Student: A tryptophan sits in the binding site of this target, an HTH LytTR-type domain-containing protein from an unclassified Sphingomonas. The target sequence is: MDFWVPYRGSVIRLATDRIERIEAERDYIRIIGEGRSYLLRATLGDMESRLASQSFVRIHRSTVIDLTRIKGMRHVGAGAWVVIDADDTERPVGRNYLSGIRHRLRL

The starting design, an 89-residue minibinder, is: MLNKNLQIEYYFPGKGPDFKSKKDGITIRFIYRNKDGKIIYDRIVKVDDKDKFKEYIEAIIVAVENNDEKAVLKLFRKIDKLIEKYEKR

Modelled complex:
Amino acid sequence: MDFWVPYRGSVIRLATDRIERIEAERDYIRIIGEGRSYLLRATLGDMESRLASQSFVRIHRSTVIDLTRIKGMRHVGAGAWVVIDADDTERPVGRNYLSGIRHRLRL
Amino acid sequence: MLNKNLQIEYYFPGKGPDFKSKKDGITIRFIYRNKDGKIIYDRIVKVDDKDKFKEYIEAIIVAVENNDEKAVLKLFRKIDKLIEKYEKR
């Protein structure tokens, strides 16, 4: 599945297997992968729905990530968790998303 | 409000720290520190079914939040027994 995203006044094809994560930024989302990012006027919920049949999971109200990149999870206190990204970056898991992520990851 | 005394990590098969194990599966690591920051519990295990640990982990998190060290240590004794069963399989 591929996405068509605006870039420098044109529209380019972005393969979903090159997307690492998507972050919400006010009225926009930022699609991030392979050292590049792309800004789209969209909601994270809409994007999550479009990627529902793929390997993406919402971990936070502001973050969708490719679950195949997740190495594991770590408890950081008071019932709060992070996911550990392939590059060892720790990304927060929102309280309302924890049970869904644990189910998807069988953790 | 983050409690730094407790560290629990899960890793997928083939991820996480290297250690010798007879088993394949998910890695779980438990670290618990006293008030002085000294590690008083440190265990790592590979398991094929992490659901057996789930209730103990949830109970430990609550006990640490309540500053109930006696309950925490009791729960880690139960985890030790469960790990021993897994390592003997």

How do they meet?

Tutor: All structures and binding effects here are computed predictions, not experimental findings. The binder's first strand forms backbone hydrogen bonds with target Lys71, Met73 and His75 and lays side chains against that tryptophan, Trp81. Its first helix reaches target Arg102, Arg106 and Leu107. Mutations always refer to the binder, and each trial starts from the best design so far, the parent sequence.

Student: Trial 1 is M1I/L6Y/K15Y. Binder Met1 has no steady contact, strand residue Leu6 grazes target His75, and loop residue Lys15 rests on target Lys71. Is binding predicted to strengthen or weaken?

Tutor: To weaken greatly. No reliable bound arrangement emerges, so contacts cannot tell us which mutation is responsible.

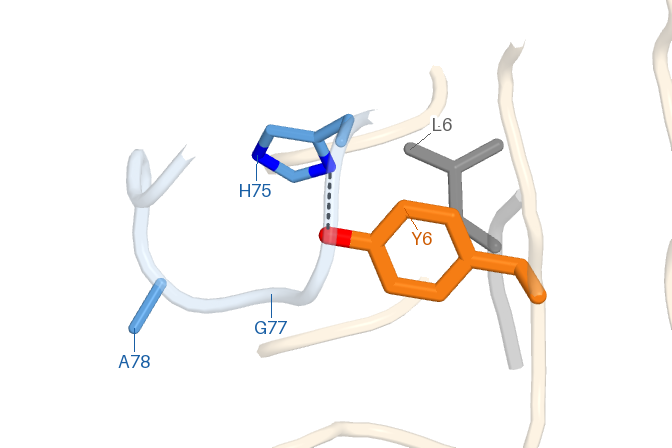
L6Y is shown with the old side chain gray, the new one orange, and target His75, Gly77 and Ala78 blue. Each close-up shows one of several predicted models, with close polar atoms joined by dashes; the description keeps to bonds found in a majority of the models.

Student: Trial 2 is Q7E/Y10F/E58D. On the binder's strand, Gln7 brushes target Arg74 and His75, while Tyr10 pairs with target Met73 and touches Trp81 and Leu107. Helix residue Glu58 forms a salt bridge with target Arg102. What is the expected effect?

Tutor: Enhanced binding is expected, and this becomes the parent sequence. Binder Phe10 and Asp58 preserve those contacts, Glu7 skims target His75, and binder Leu6 now engages that histidine. Shedding the tyrosine hydroxyl may suit the nonpolar patch, though its effect is not isolated.

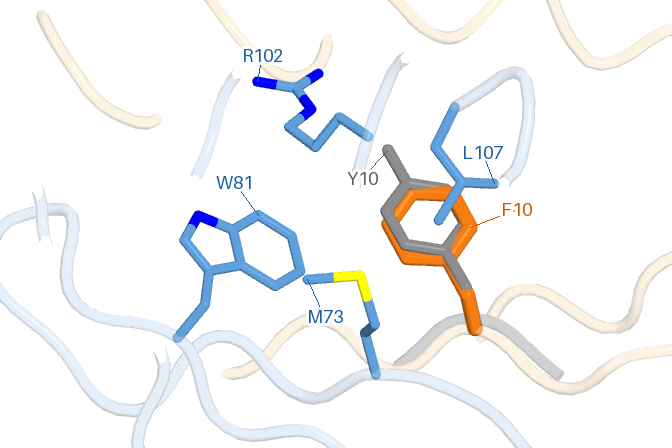
Y10F is shown with target Met73, Trp81, Arg102 and Leu107.

Student: Trial 3, L6F/E7R/K15Y, changes those two neighbours of target His75 and the lysine against target Lys71. Better binder, worse or equivalent?

Tutor: A worse binder, by prediction. The pose shifts: binder Tyr15 reaches target Lys71 and Ala86, but Phe6 only grazes target His75. Binder Arg7 also brings positive charge near target Arg74, which may be unfavourable.

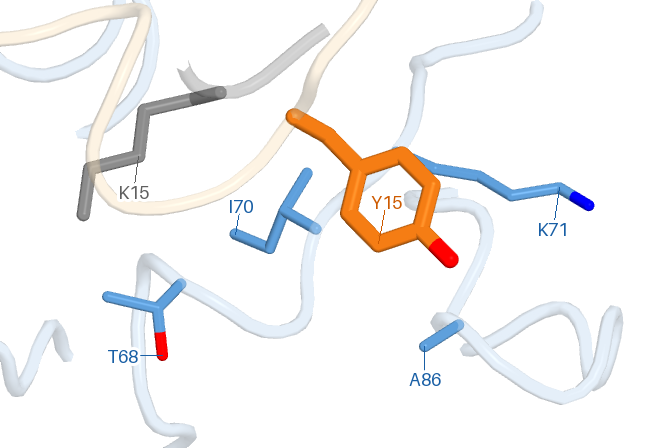
K15Y is shown with target Thr68, Ile70, Lys71 and Ala86, the old binder overlaid on the new pose.

Student: Trial 4 is I8N/F10Y. Binder Ile8 and Phe10 both lean on target Trp81 and pair with the target strand. Does this weaken or strengthen the grip?

Tutor: It weakens the modelled grip. Both replacements keep those contacts, but binder Leu6 loses its hydrogen bond and Asp58 its salt bridge. Added polarity beside the tryptophan is a plausible cost.

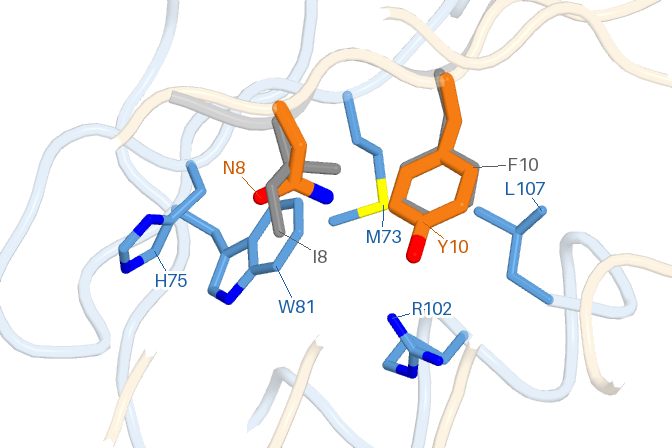
I8N/F10Y is shown with target Met73, His75, Trp81 and Leu107.

Student: Trial 5 is L2A/E9R/D58N. Binder Leu2 brushes target Val76 and Gly77, Glu9 lies against target Arg74, and Asp58 pairs with target Arg102. Does it favour or disfavour binding?

Tutor: It is predicted to disfavour binding. Binder Arg9 gains a salt bridge to target Glu90 but sits near the positive Arg74, while binder Asn58 has no lasting contact. Removing acids that face arginines probably contributes.

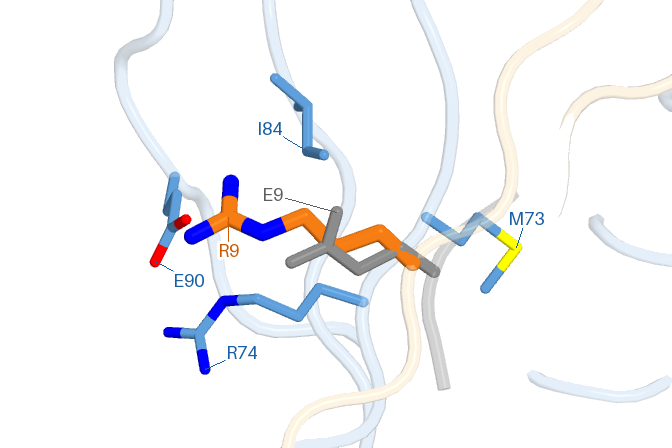
E9R is shown with target Met73, Arg74, Ile84 and Glu90.

Student: Trial 6, I8A/F10A/Y11F, changes both strand residues on target Trp81, plus binder Tyr11, which touches target Ile84. Is predicted binding stronger or weaker?

Tutor: Far weaker, and the binder cannot be placed with confidence. The alanines are probably too small to cover the tryptophan patch, although Y11F could share the blame.

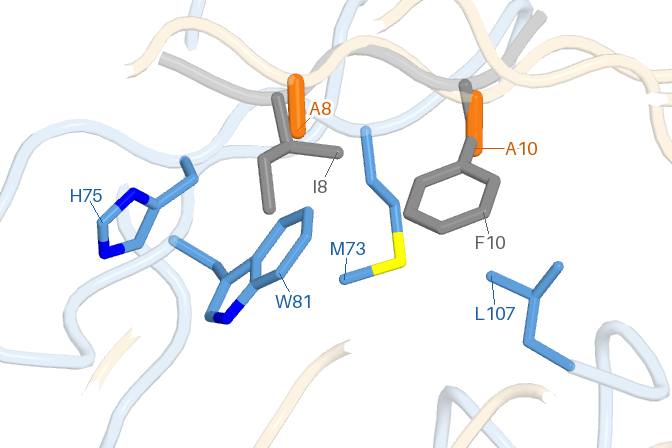
I8A/F10A is shown with target Met73, His75, Trp81 and Leu107.

Student: Trial 7, L6I/E9I/D58N, replaces the partners of target His75, Arg74 and Arg102, respectively. What effect should I expect?

Tutor: Expect diminished binding. Binder Ile9 still lies against target Arg74, but Ile6 and Asn58 hardly reach their partners. Two acids are gone again, and isoleucine's branching may fit position 6 poorly.

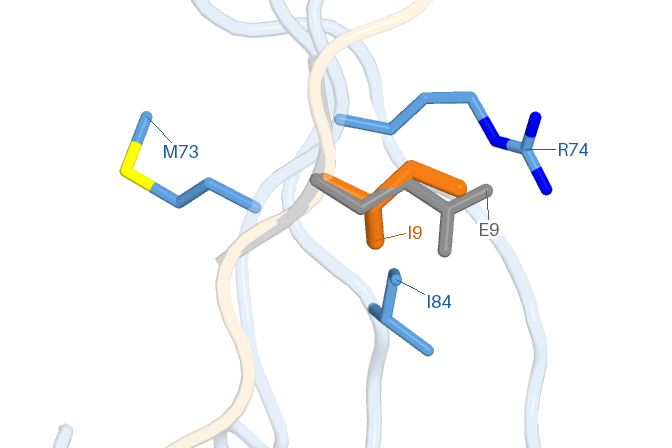
E9I is shown with target Met73, Arg74 and Ile84.

Student: Trial 8 is L6V/F10L/K15L. Binder Leu6 contacts target His75, Phe10 covers target Trp81 and Leu107, and Lys15 meets target Lys71. Better, worse or equivalent?

Tutor: Predicted to be worse. Both new leucines retain the old contacts, while binder Val6 only skims the histidine. Smaller side chains at 6 and 10 may fill the interface less well.

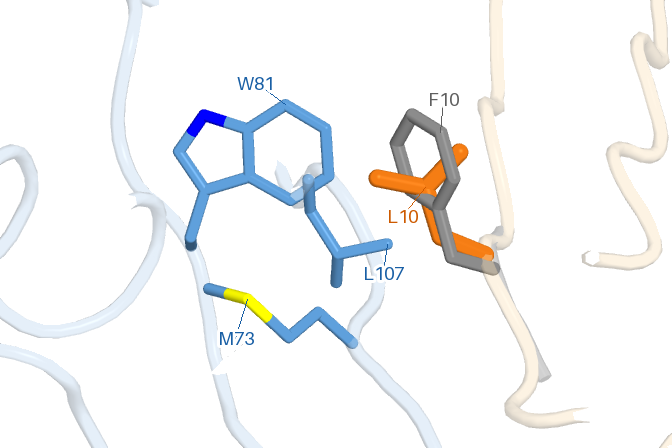
F10L is shown with target Met73, Trp81 and Leu107.

Student: Trial 9 is E9Q/F12V/D58E. The two acids face target Arg74 and Arg102, and binder Phe12, on the strand, touches target Ile70, Lys71 and Leu105. What happens to the grip?

Tutor: The computed grip is essentially unchanged, so the parent sequence stays. Binder Val12 keeps the backbone bond to target Lys71 and touches Leu105 and Leu107, suggesting that a smaller nonpolar residue can serve. Binder Gln9 stays against its arginine, while Glu58 loses the salt bridge, which therefore seems dispensable here.

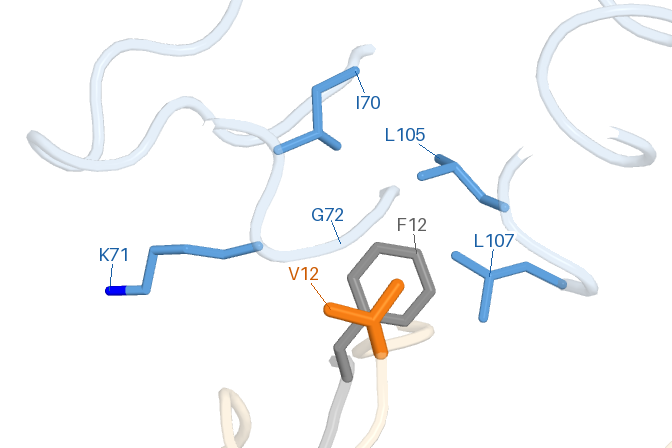
F12V is shown with target Ile70, Lys71, Leu105 and Leu107.

Student: Trial 10, I8R/E9Y/F12N, changes that same phenylalanine and the strand residues on target Trp81 and Arg74. Is binding favoured or disfavoured?

Tutor: Strongly disfavoured in the prediction, with no dependable pose to inspect. A charge at 8 and an amide at 12 plausibly suit their nonpolar surroundings badly.

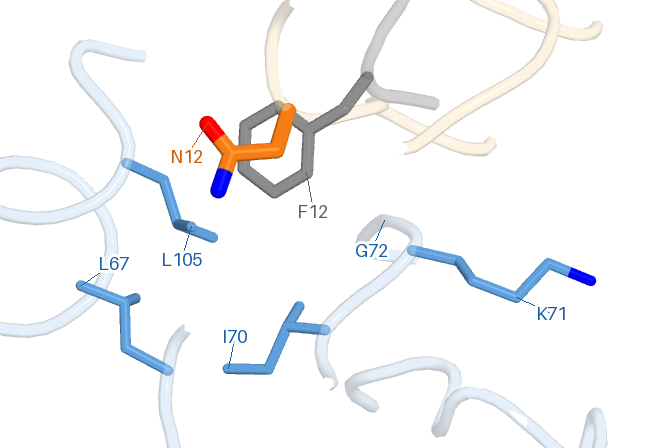
F12N is shown with target Leu67, Ile70, Lys71 and Leu105.

Student: Trial 11 is Y11L/K20P. Binder Tyr11 rests on target Ile84, and loop residue Lys20 has no steady partner. Is this predicted to strengthen or weaken binding?

Tutor: To strengthen it, and both mutations enter the parent sequence. Binder Leu11 makes only light contact, but Pro20 nestles against target Leu67 and Leu105, and its backbone hydrogen-bonds to target Arg106. Proline may stiffen the loop while adding nonpolar contact, though neither mutation is tried alone.

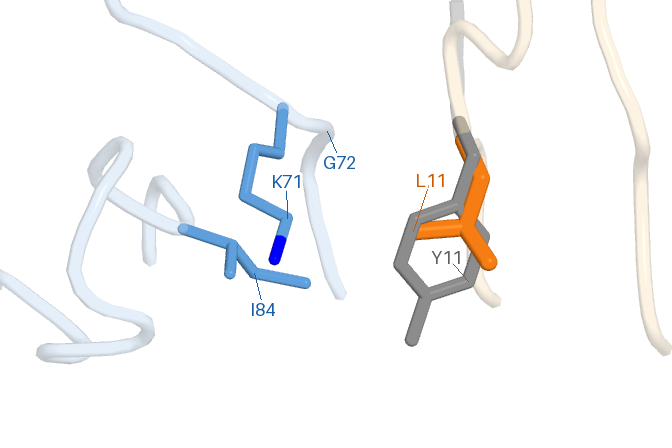
Y11L is shown with target Lys71, Gly72 and Ile84.

Student: Trial 12 is P13G/K54L/I61L. Binder Pro13, in a loop, has no steady contact. On the helix, Lys54 touches target Leu107, and Ile61 touches target His75 and Trp81. What is the expected effect?

Tutor: It is expected to enhance binding, and all three carry forward. The leucines keep the same partners and the glycine has none. Elsewhere, binder Glu7 gains a salt bridge to target Arg74, Asn3 a backbone bond to target Ala78, and Phe10 packing against target Met73, while a few contacts lapse, including binder Ile8 on the tryptophan. Leucine may match target Leu107 better than lysine does, but the credit cannot be divided.

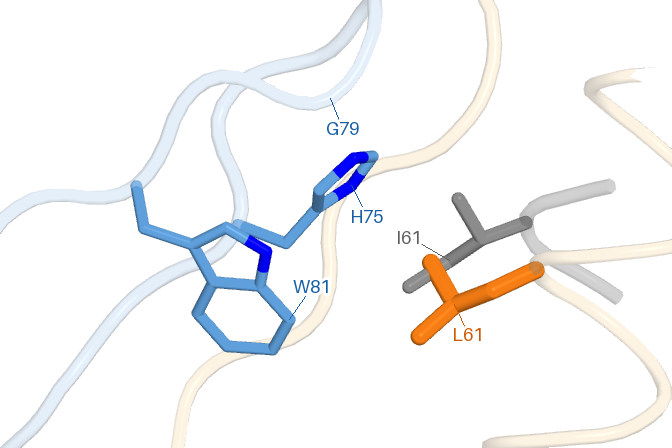
I61L is shown with target His75, Gly79 and Trp81.

Student: Trial 13 is I8R/F12L/K50D. Binder Ile8 pairs with target His75, Phe12 now touches target Lys71, Gly72, Leu105 and Leu107, and helix residue Lys50 holds target Arg106 and Leu107. Better, worse or equivalent?

Tutor: A far worse predicted binder, without a trustworthy pose. Both variants carrying I8R end this way, making that arginine a suspect, although both also replace binder Phe12.

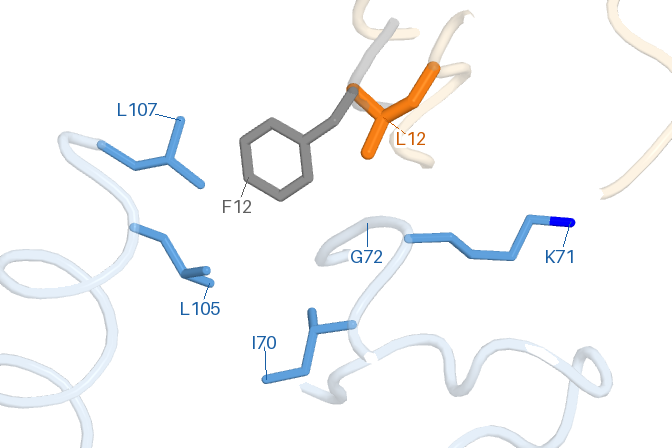
F12L is shown with target Lys71, Gly72, Leu105 and Leu107, the variant overlaid on the earlier pose.

Student: Trial 14 is L2M/F12D/L54Q. Binder Leu2 grazes target Ala78, Phe12 sits as just described, and Leu54 rests on target Leu107. Does the grip tighten or loosen?

Tutor: The modelled grip loosens greatly. Binder Met2 and Asp12 have no stable contact, and Gln54 hydrogen-bonds to the backbone of target Leu107. The strand slips, so binder Leu6 and Ile8 now pair with target His75 and Met73. The cost of burying aspartate among leucines could explain that shift.

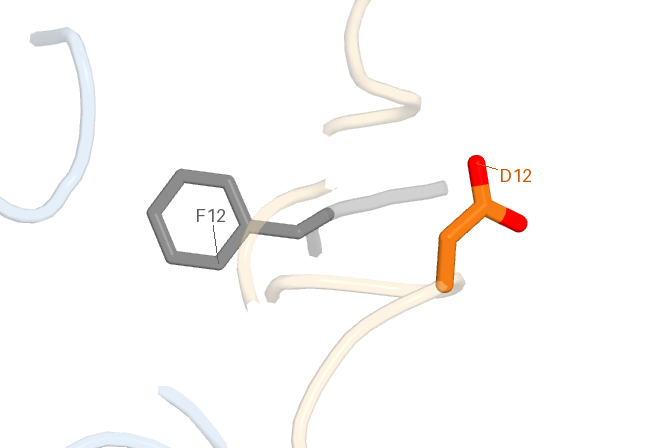
F12D is shown with the old binder overlaid on the new pose and no target residue within drawing range.

Student: Trial 15 is L6A/L54P/L61Y. Binder Leu6 engages target His75 and Gly77, Leu54 meets target Leu107, and Leu61 covers target His75 and Trp81. Does this favour or disfavour binding?

Tutor: It heavily disfavours predicted binding. Binder Ala6 keeps only a backbone bond to the histidine, Pro54 loses contact, and Tyr61 lies against target Trp81 and Arg102. Proline may distort the helix, compounding the lost packing.

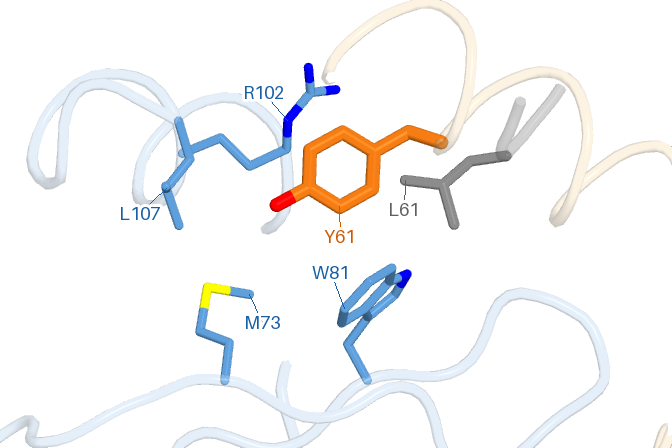
L61Y is shown with target Met73, Trp81, Arg102 and Leu107, the old binder overlaid on the new pose.

Student: Trial 16 is L6Y/E7F/K22V. Binder Leu6 lies on target His75, Glu7 bridges to target Arg74, and loop residue Lys22 brushes target Arg106. Is predicted binding stronger or weaker?

Tutor: Much weaker. Binder Tyr6 makes only glancing contacts, Phe7 touches the arginine without a salt bridge, and Val22 remains peripheral. The lost charge pair and an ill-fitting ring at 6 are likely contributors.

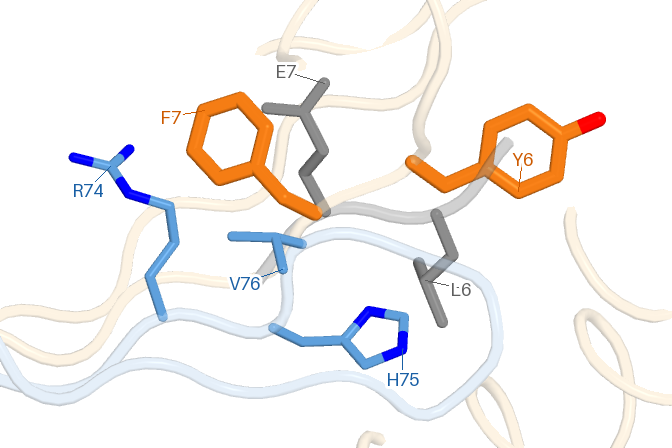
L6Y/E7F is shown with target Arg74, His75 and Val76.

Student: Trial 17 is N3K/F19L/E84D. Binder Asn3 bonds to target Ala78, loop residue Phe19 touches target Leu67, Thr68 and Leu105, and binder Glu84, in the second helix, has no steady contact. What should I expect?

Tutor: Essentially no effect on binding is expected, and the parent sequence stays. Binder Lys3 keeps the bond, which uses only backbone atoms. Binder Leu19 and Asp84 make no lasting contact, suggesting that the ring at 19 adds little.

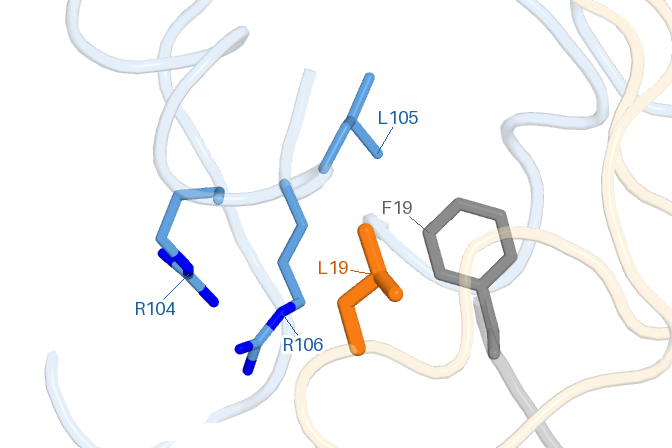
F19L is shown with target Arg104, Leu105 and Arg106, the old binder overlaid on the new pose.

Student: Trial 18 is K4G/K50P. Binder Lys4, in a loop, skims target Val76 to Ala78, while Lys50 bonds to the backbone of target Arg106 and touches Leu107. Better, worse or equivalent?

Tutor: About equivalent by prediction, so neither mutation is kept. Binder Gly4 loses contact and Pro50 only grazes the arginine. The contacts do not explain why these losses cost so little.

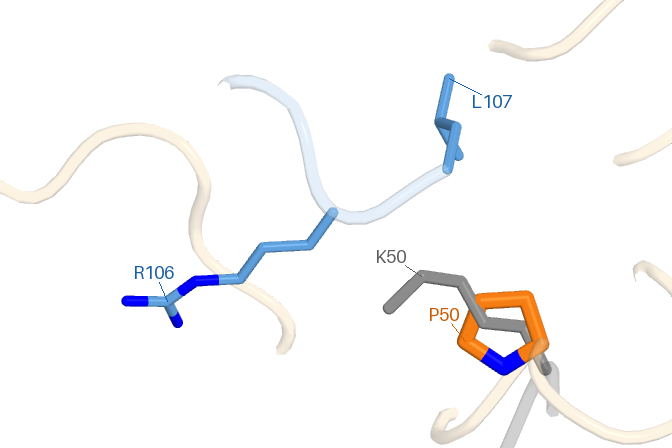
K50P is shown with target Arg106 and Leu107.

Student: Which design is best overall?

Tutor: The one from trial 12, combining Q7E/Y10F/E58D, Y11L/K20P and P13G/K54L/I61L. It is predicted to bind far better than the start, with a confidently modelled interface. Its sequence is: MLNKNLEIEFLFGGKGPDFPSKKDGITIRFIYRNKDGKIIYDRIVKVDDKDKFLEYIDAILVAVENNDEKAVLKLFRKIDKLIEKYEKR

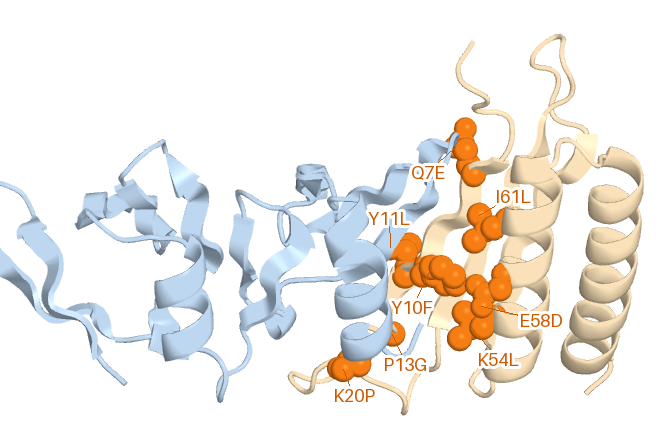
The final complex shows the target pale blue, the binder pale orange, and side chains that differ from the start as orange spheres.

Student: What does this target want from a binder?

Tutor: The predictions favour a strand whose positions 8, 10 and 12 pair with the backbone of target His75, Met73 and Lys71, with nonpolar side chains around target Trp81, Leu105 and Leu107. On the binder, that means Ile8, Phe10 and Phe12, with valine apparently tolerated at 12. They also favour binder Leu6 and Leu61 by the histidine, Leu54 on the helix, and Leu11 together with Pro20. Acids at binder positions 7, 9 and 58 complement target Arg74 and Arg102, though Gln9 with Glu58 is tolerated. Binder positions 19 and 50 seem permissive.

The predictions argue against polar or charged residues at 8 and 12, alanines at 8 and 10, arginines facing target Arg74, replacing binder Leu6, and proline at 54. Since every trial combines mutations, each of these preferences remains an inference.